# Substitutions in a minibinder against a WxcM-like domain protein

Target, a WxcM-like domain-containing protein from Flavobacteriaceae: MALSGETKFIEGGLHTDERGNIRFVNDFDLSPVKRFYITTNKDVNVIRAWQGHKIESKWFYCLSGTFDIRLIKMDNWDKPSKDLKVTNYILQSDQPGVLYVPKGFLNGFRAIEQNSRMLVFSDLTIDESMNDIYRFPKNYWFDWPTI

Starting binder: NKDRGKKMTPKQLERYIENIQSAIDRAFEMGGGDEVDLDDYFDDDIPFTSESREKVEAALKAFIEELKQ

Folding the sequences together gives this model.
């Protein structure tokens, strides 16, 4: 089945017992995934924005802590509008789920807690991804609030 | 001291640098050039080898200095 052109939050679950817990996202289809990486935000002042992709799709999973992730559907990669809609999700490690971000989107995120970790999956290899990275200043579309 | 990061070809290096330069140009046009922090542009994309990372950093630092003149 072809990947959707719309963002989607794929809900998971958590089971806890005397040994600890198991977090899972059983509805996440990993078959398109070719790589992953883990990013740690040292504190709430670190803002990682904006990254965009014309071909690459990504799946974001909050491995620990909490993130505020902002998404923008790009209208024109050469001359982007300055008034694009910014949508957000709060990704929490104690409410497991995977945020699917299709190609054609920009993403930016910051941690709400110190030492939060984001696990990111991608459907491109590193070599493919190197040719599909588009960057914009972090304050281009959104004034990130002081925390 | 061989790491497992991505080692860029010359073409990949050029493309990557140009994309970051474009973002930095936009930051200067917005009046925020003195606030550009190179760390904002690296560590959430692709983990490069130390050699490739150093090459990108050197090129971007030179570019920023040119824009400040």
């Amino acid at each position: 089945m072809a990947l959707s052109g719309e963002t989607k939050f794929i809900e998971g679950g958590l089971h806890t017992d005397e040994r600890g817990n198991i977090r899972f996202v059983n509805d996440f289809d990993l078959s398109p995934v070719k790589r992953f990486y883990i990013t740690t935000n040292k504190d709430v002042n670190v803002i990682r924005a904006w990254q965009g992709h014309k071909i690459e799709s990504k799946w974001f999973y909050c491995l620990s802590g909490t993130f505020d992730i902002r998404l923008i559907k790009m209208d024109n990669w050469d001359k982007p509008s300055k008034d694009l809609k910014v949508t957000n999700y709060i990704l929490q490690s104690d409410q497991p789920g995977v945020l699917y971000v299709p190609k054609g989107f920009l993403n930016g995120f910051r941690a709400i807690e110190q030492n939060s970790r984001m696990l990111v999956f991608s459907d491109l290899t590193i070599d493919e991804s190197m040719n599909d990275i588009y960057r914009f200043p972090k304050n281009y579309w959104f004034d990130w609030p002081t925390i | 001291n061989k790491d497992r990061g991505k080692k860029m070809t010359p073409k990949q290096l050029e493309r990557y640098i140009e994309n970051i330069q474009s973002a930095i140009d936009r930051a200067f046009e917005m009046g925020g050039g003195d606030e550009v922090d190179l760390d904002d542009y690296f560590d959430d994309d692709i983990p490069f080898t130390s050699e490739s990372r150093e090459k990108v950093e050197a090129a971007l630092k030179a570019f920023i200095e040119e824009l400040k003149q």

The target site includes a helical patch around Ile126, Asp127 and Met130, a stretch from Ile133 to Tyr140, and polar strand residues including Arg35, Gln51 and Lys58. The binder faces it with an early loop (positions 6 and 8), its first helix (including 12–30) and a later loop (including 40–48).

All structures and binding effects here are computed, and none is measured. Each variant is compared with the template, the best design so far.

## Asp44Phe

Problem: Loop residue Asp44 grazes target Thr39 and Arg48. What does an aromatic ring do here?

Solution: Predicted binding is reduced. Phe44 only brushes target Gln51 and Arg135, and binder Lys6 and Arg26 lose packing. An acid probably suits these arginine-rich surroundings better.

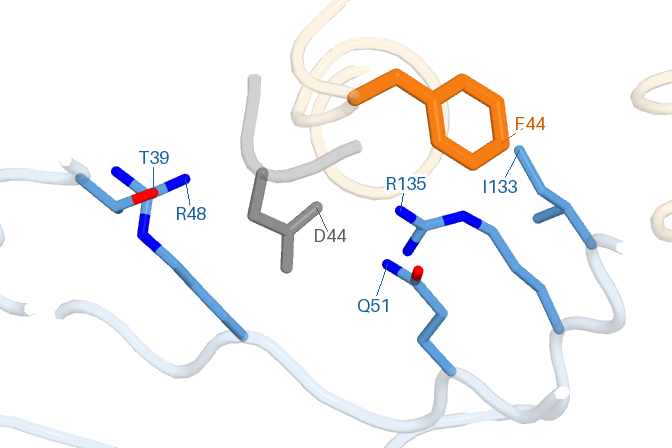
Asp44Phe, old side chain gray and new orange, with target Arg48, Gln51 and Arg135 in blue. In every panel, a dashed line is a polar contact in that particular model; the text follows the consensus of the predictions, so the two can differ.

## Asn19Thr + Tyr41Met + Asp44Lys

Problem: Asn19 hydrogen-bonds to the backbone of target Ile133, while Tyr41 and Asp44 make glancing contacts. How does replacing all three fare?

Solution: The variant ranks far worse, with no reliable bound arrangement. A lost backbone bond or a lysine near target Arg48 could contribute.

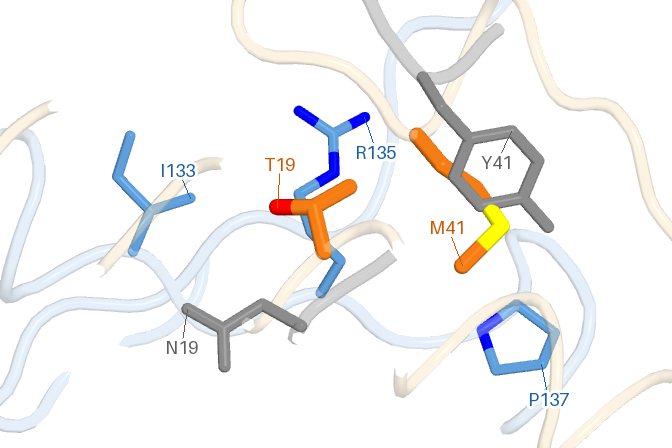
Asn19Thr and Tyr41Met laid onto the template's pose, near target Ile133, Arg135 and Pro137.

## Lys6Tyr + Arg26Met + Phe48Ile

Problem: Lys6 salt-bridges target Asp127, Arg26 lies against target Phe136, Pro137 and Tyr140, and Phe48 grazes target Met130. What follows these substitutions?

Solution: Predicted binding is greatly improved, and this becomes the template. Tyr6 packs against the target's helical patch and hydrogen-bonds to its Asp127. Met26 keeps the ring contacts but loses a bond to the target's Asp78 backbone, while Ile48 stays marginal. Both patches may welcome uncharged bulk, though no substitution is isolated.

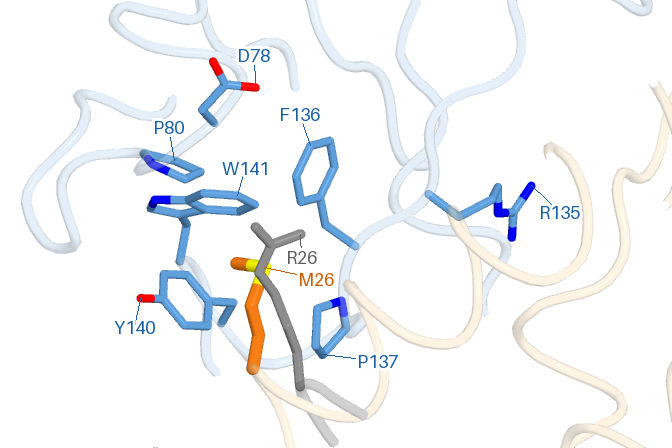
Arg26Met beside target Asp78, Phe136, Pro137 and Tyr140.

## Gln12His

Problem: Helix residue Gln12 touches target Met130 and hydrogen-bonds to target Asn131. Can histidine stand in?

Solution: Predicted affinity is lower. His12 keeps both interactions, so the contacts do not explain the result.

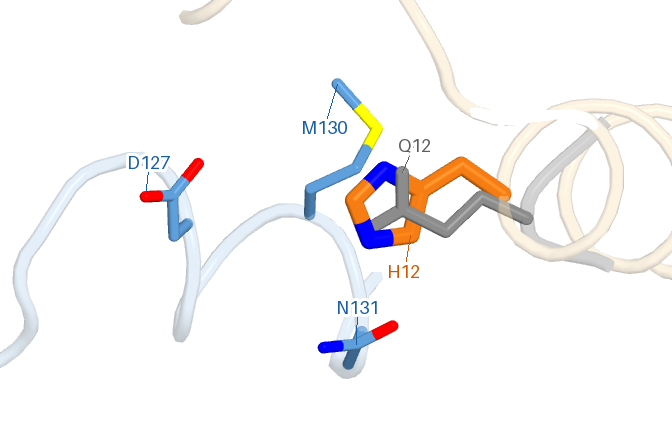
Gln12His beside target Asp127, Met130 and Asn131.

## Tyr6His + Ala23Leu + Asp44Phe

Problem: Tyr6 covers the helical patch, Ala23 meets target Phe136, and Asp44 now salt-bridges target Arg48. What happens when all three change?

Solution: The modelled interface deteriorates sharply, leaving the binder's placement uncertain. Asp44Phe was already unfavorable alone, and leucine may crowd the space alanine occupies.

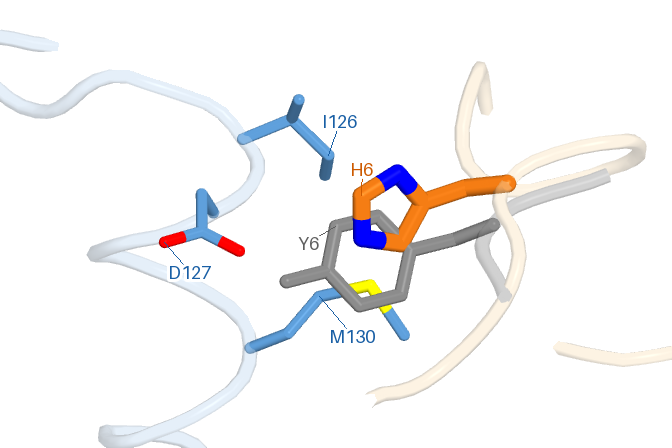
Tyr6His with target Ile126, Asp127 and Met130.

## Ala27Ile + Asp45Gln + Ile46Tyr

Problem: Ala27 touches target Pro137, Asp45 salt-bridges target Arg35 and Lys58, and Ile46 rests on target Ile126, Ser129 and Met130. How do larger, neutral residues fare?

Solution: They rank far worse, and no dependable complex emerges. Neutralizing Asp45 rules out its salt bridges, and tyrosine may fit poorly at position 46.

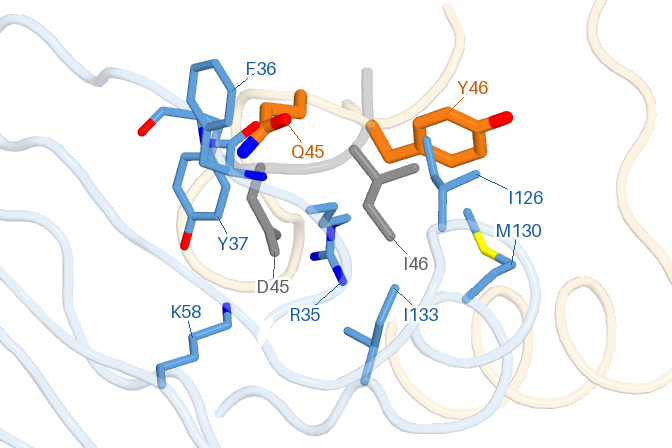
Asp45Gln and Ile46Tyr laid onto the template's pose, near target Arg35, Lys58 and Met130.

## Asp43Ala

Problem: Loop residue Asp43 hydrogen-bonds to target Gln51 and touches target Ile133. What does trimming it do?

Solution: Predicted binding is improved, giving a new template. Ala43 retains the Ile133 contact. Binder Asp44 now bonds to target Gln51 through its backbone and switches its salt bridge from target Arg48 to Arg135. Removing one of several adjacent acids may let the loop settle better.

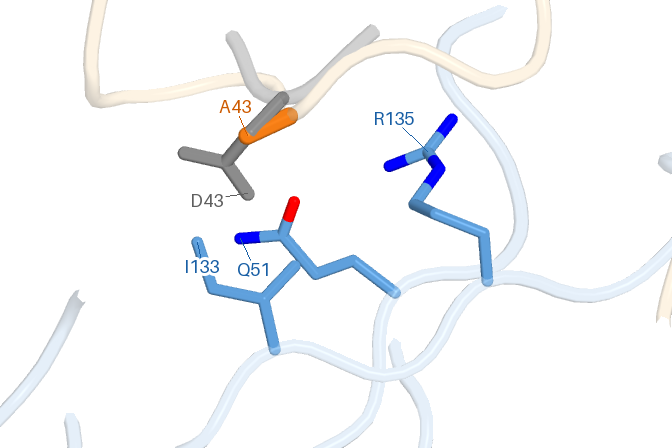
Asp43Ala beside target Gln51, Ile133 and Arg135.

## Tyr6Glu

Problem: Tyr6 lies on target Ile126 and Met130 and bonds to target Asp127. How does an acid compare?

Solution: Predicted affinity is lower. Glu6 keeps the hydrophobic contacts but brings negative charge near Asp127, probably causing repulsion. Binder Gln12 also loses its bond to target Asn131.

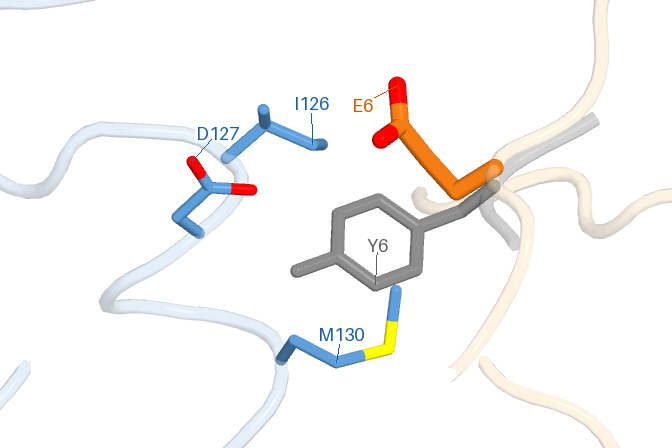
Tyr6Glu beside target Ile126, Asp127 and Met130.

## Arg15Tyr + Ala23Ser + Asp44Thr

Problem: Arg15 grazes target Asn131, Ala23 skims the target around Phe136, and Asp44 engages target Gln51 and Arg135. What do three hydroxyl-bearing residues bring?

Solution: Predicted binding is greatly reduced. Tyr15 brushes target Tyr134, and Ser23 bonds to the target's Arg135 backbone. Thr44 touches target Arg48 but lacks aspartate's salt bridge and Gln51 bond, plausibly part of the cost.

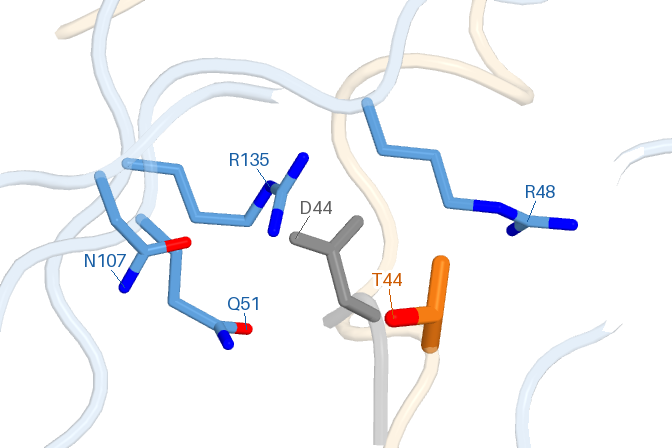
Asp44Thr among target Arg48, Gln51 and Arg135.

## Arg15Phe + Ala27Gln + Phe63His

Problem: Arg15 hardly reaches the target, Ala27 touches target Pro137, and Phe63, in the second helix, has no stable target contact. How does this combination rank?

Solution: It ranks better and becomes the template. Phe15 packs against target Tyr134, Gln27 keeps the Pro137 contact, and Asn19 shifts its hydrogen bond from the target's Ile133 backbone to that of Arg135. Any of the three substitutions could contribute.

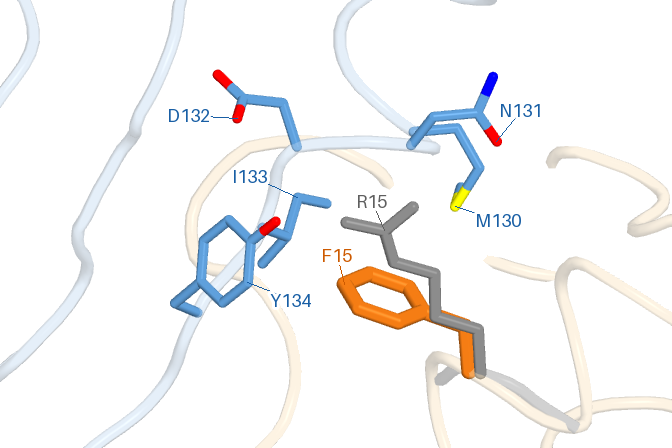
Arg15Phe beside target Asn131 and Tyr134.

## Met8Val + Asp45Glu + Ile46Arg

Problem: Met8 and Ile46 both contact target Met130, while Asp45 pairs with target Arg35 and Lys58. What comes of these loop changes?

Solution: The modelled interface deteriorates greatly. Val8 scarcely reaches Met130, and Glu45 loses the Arg35 bridge. Arg46 gains hydrogen bonds and a salt bridge to target Glu56, but sits near positive Arg35 and Lys58. Repulsion and lost contacts may outweigh those gains.

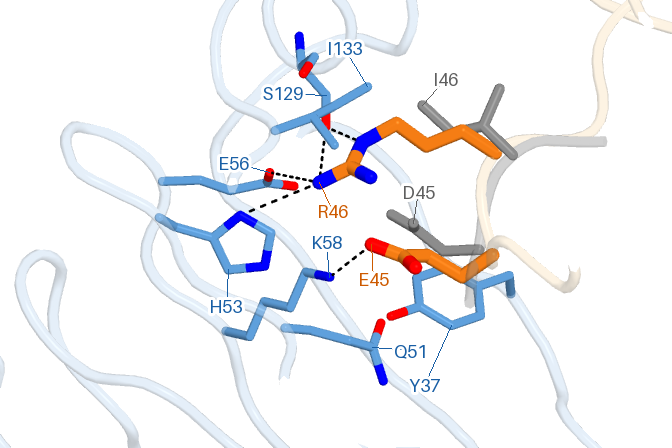
Ile46Arg and Asp45Glu among target Tyr37, Glu56, Lys58 and Ser129.

## Phe15Ser + Tyr16Thr + Phe42Ala

Problem: Phe15 meets target Tyr134, Tyr16 meets target Met130, and Phe42 grazes target Arg135. What if all three rings go?

Solution: Predicted affinity is far lower. Ser15 and Ala42 make no lasting target contact, and Thr16 only brushes Met130. The rings may supply interface packing or support the binder's own fold.

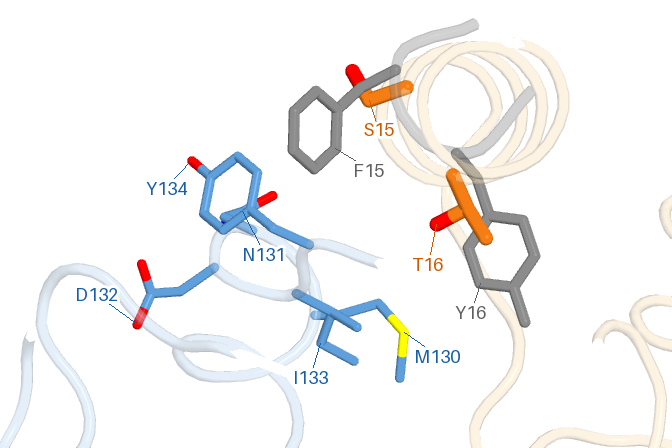
Phe15Ser and Tyr16Thr with target Met130 and Tyr134.

## Phe15Met

Problem: Phe15 rests against target Tyr134. How does a flexible hydrophobic side chain compare?

Solution: Predicted binding is essentially unchanged, and the template keeps Phe15. Met15 has no persistent target contact, suggesting that this ring packing is dispensable.

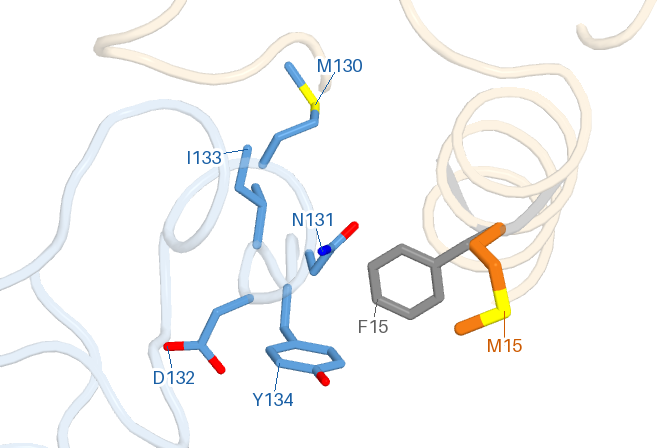
Phe15Met with target Asn131 and Tyr134.

## Met26Leu + Tyr41Ala + Asp45Tyr

Problem: Met26 and Tyr41 both touch target Pro137, and Asp45 bridges target Arg35 and Lys58. What does replacing them do?

Solution: The variant ranks far worse. Leu26 preserves methionine's contacts, but Ala41 loses Pro137. Tyr45 lies against target Tyr37, Gln51 and His53, packing that may not repay the missing salt bridges.

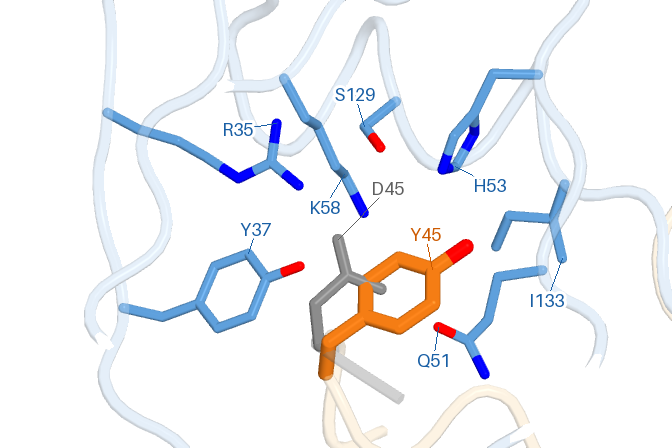
Asp45Tyr among target Arg35, Tyr37, His53 and Lys58.

## Gln12Arg + Asn19Asp + Tyr41Arg

Problem: Gln12 bonds to target Asn131, Asn19 bonds to the target's Arg135 backbone, and Tyr41 touches target Pro137. How do charges fare here?

Solution: Predicted binding is sharply reduced, with no trustworthy placement. Burying charges where neutral groups sat may be costly.

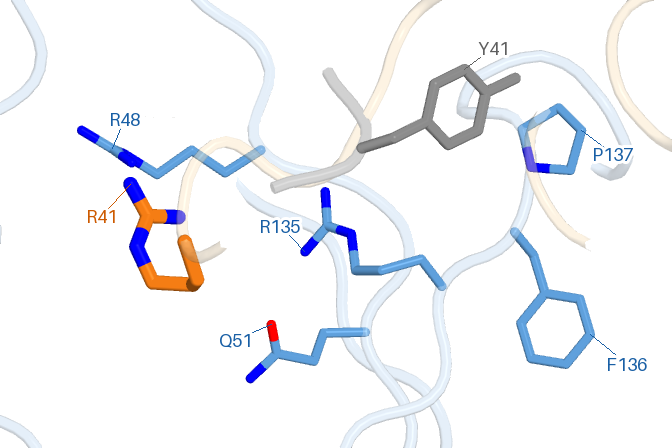
Tyr41Arg laid onto the template's pose, near target Arg48, Arg135 and Pro137.

## Gln12Met + Asn19Tyr + Ile46Asn

Problem: Gln12 and Asn19 supply those same hydrogen bonds, while Ile46 sits on the helical patch. What if polar and hydrophobic roles are exchanged?

Solution: Predicted affinity is far lower, and the bound arrangement is unresolved. Losing both amides and isoleucine's packing is a plausible cause.

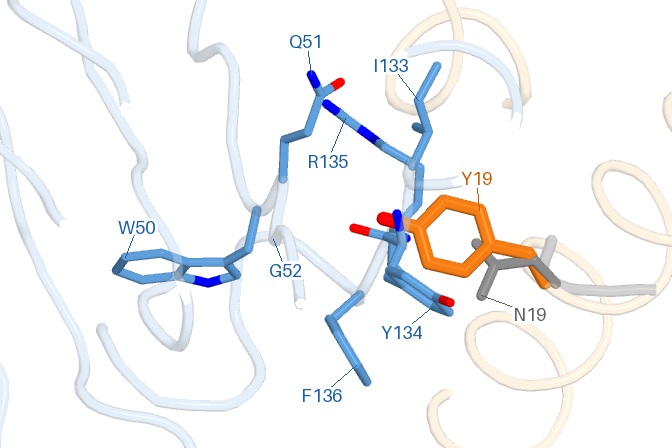
Asn19Tyr laid onto the template's pose, near target Ile133, Tyr134 and Arg135.

## What this target wants

The best design carries Lys6Tyr + Arg15Phe + Arg26Met + Ala27Gln + Asp43Ala + Phe48Ile + Phe63His. It ranks far better than the start, with a confidently predicted interface.

Final binder: NKDRGYKMTPKQLEFYIENIQSAIDMQFEMGGGDEVDLDDYFADDIPITSESREKVEAALKAHIEELKQ

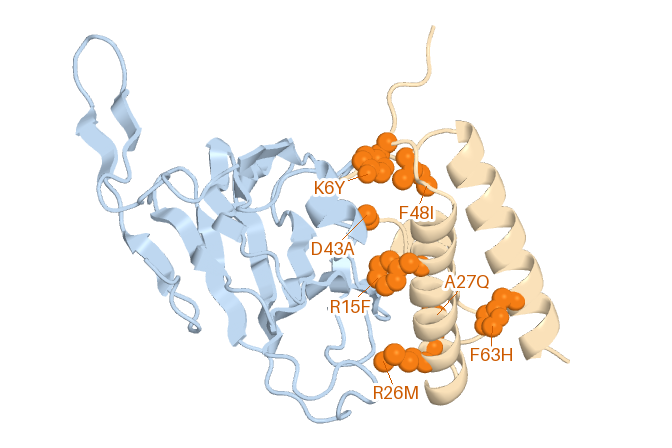
The final complex, target pale blue and binder pale orange, with side chains that differ from the start as orange spheres.

The predictions favor uncharged packing on two patches. Binder Tyr6, Met8, Gln12, Tyr16 and Ile46 gather around target Met130. Binder Ala23, Met26, Gln27, Met30 and Tyr41 cover the target from Phe136 to Tyr140. The amides of binder Gln12 and Asn19 add hydrogen bonds, while position 15 accepts phenylalanine or methionine.

In the later loop, they favor alanine at 43 and aspartates facing positive target residues: Asp40 with Lys138, Asp44 with Arg135, and Asp45 with Arg35 and Lys58.

Single substitutions argue against glutamate at binder position 6, histidine at 12 and phenylalanine at 44. Replacing Asn19, Tyr41, Asp45 or Ile46 also looks unfavorable for predicted binding, though that evidence comes only from combined substitutions.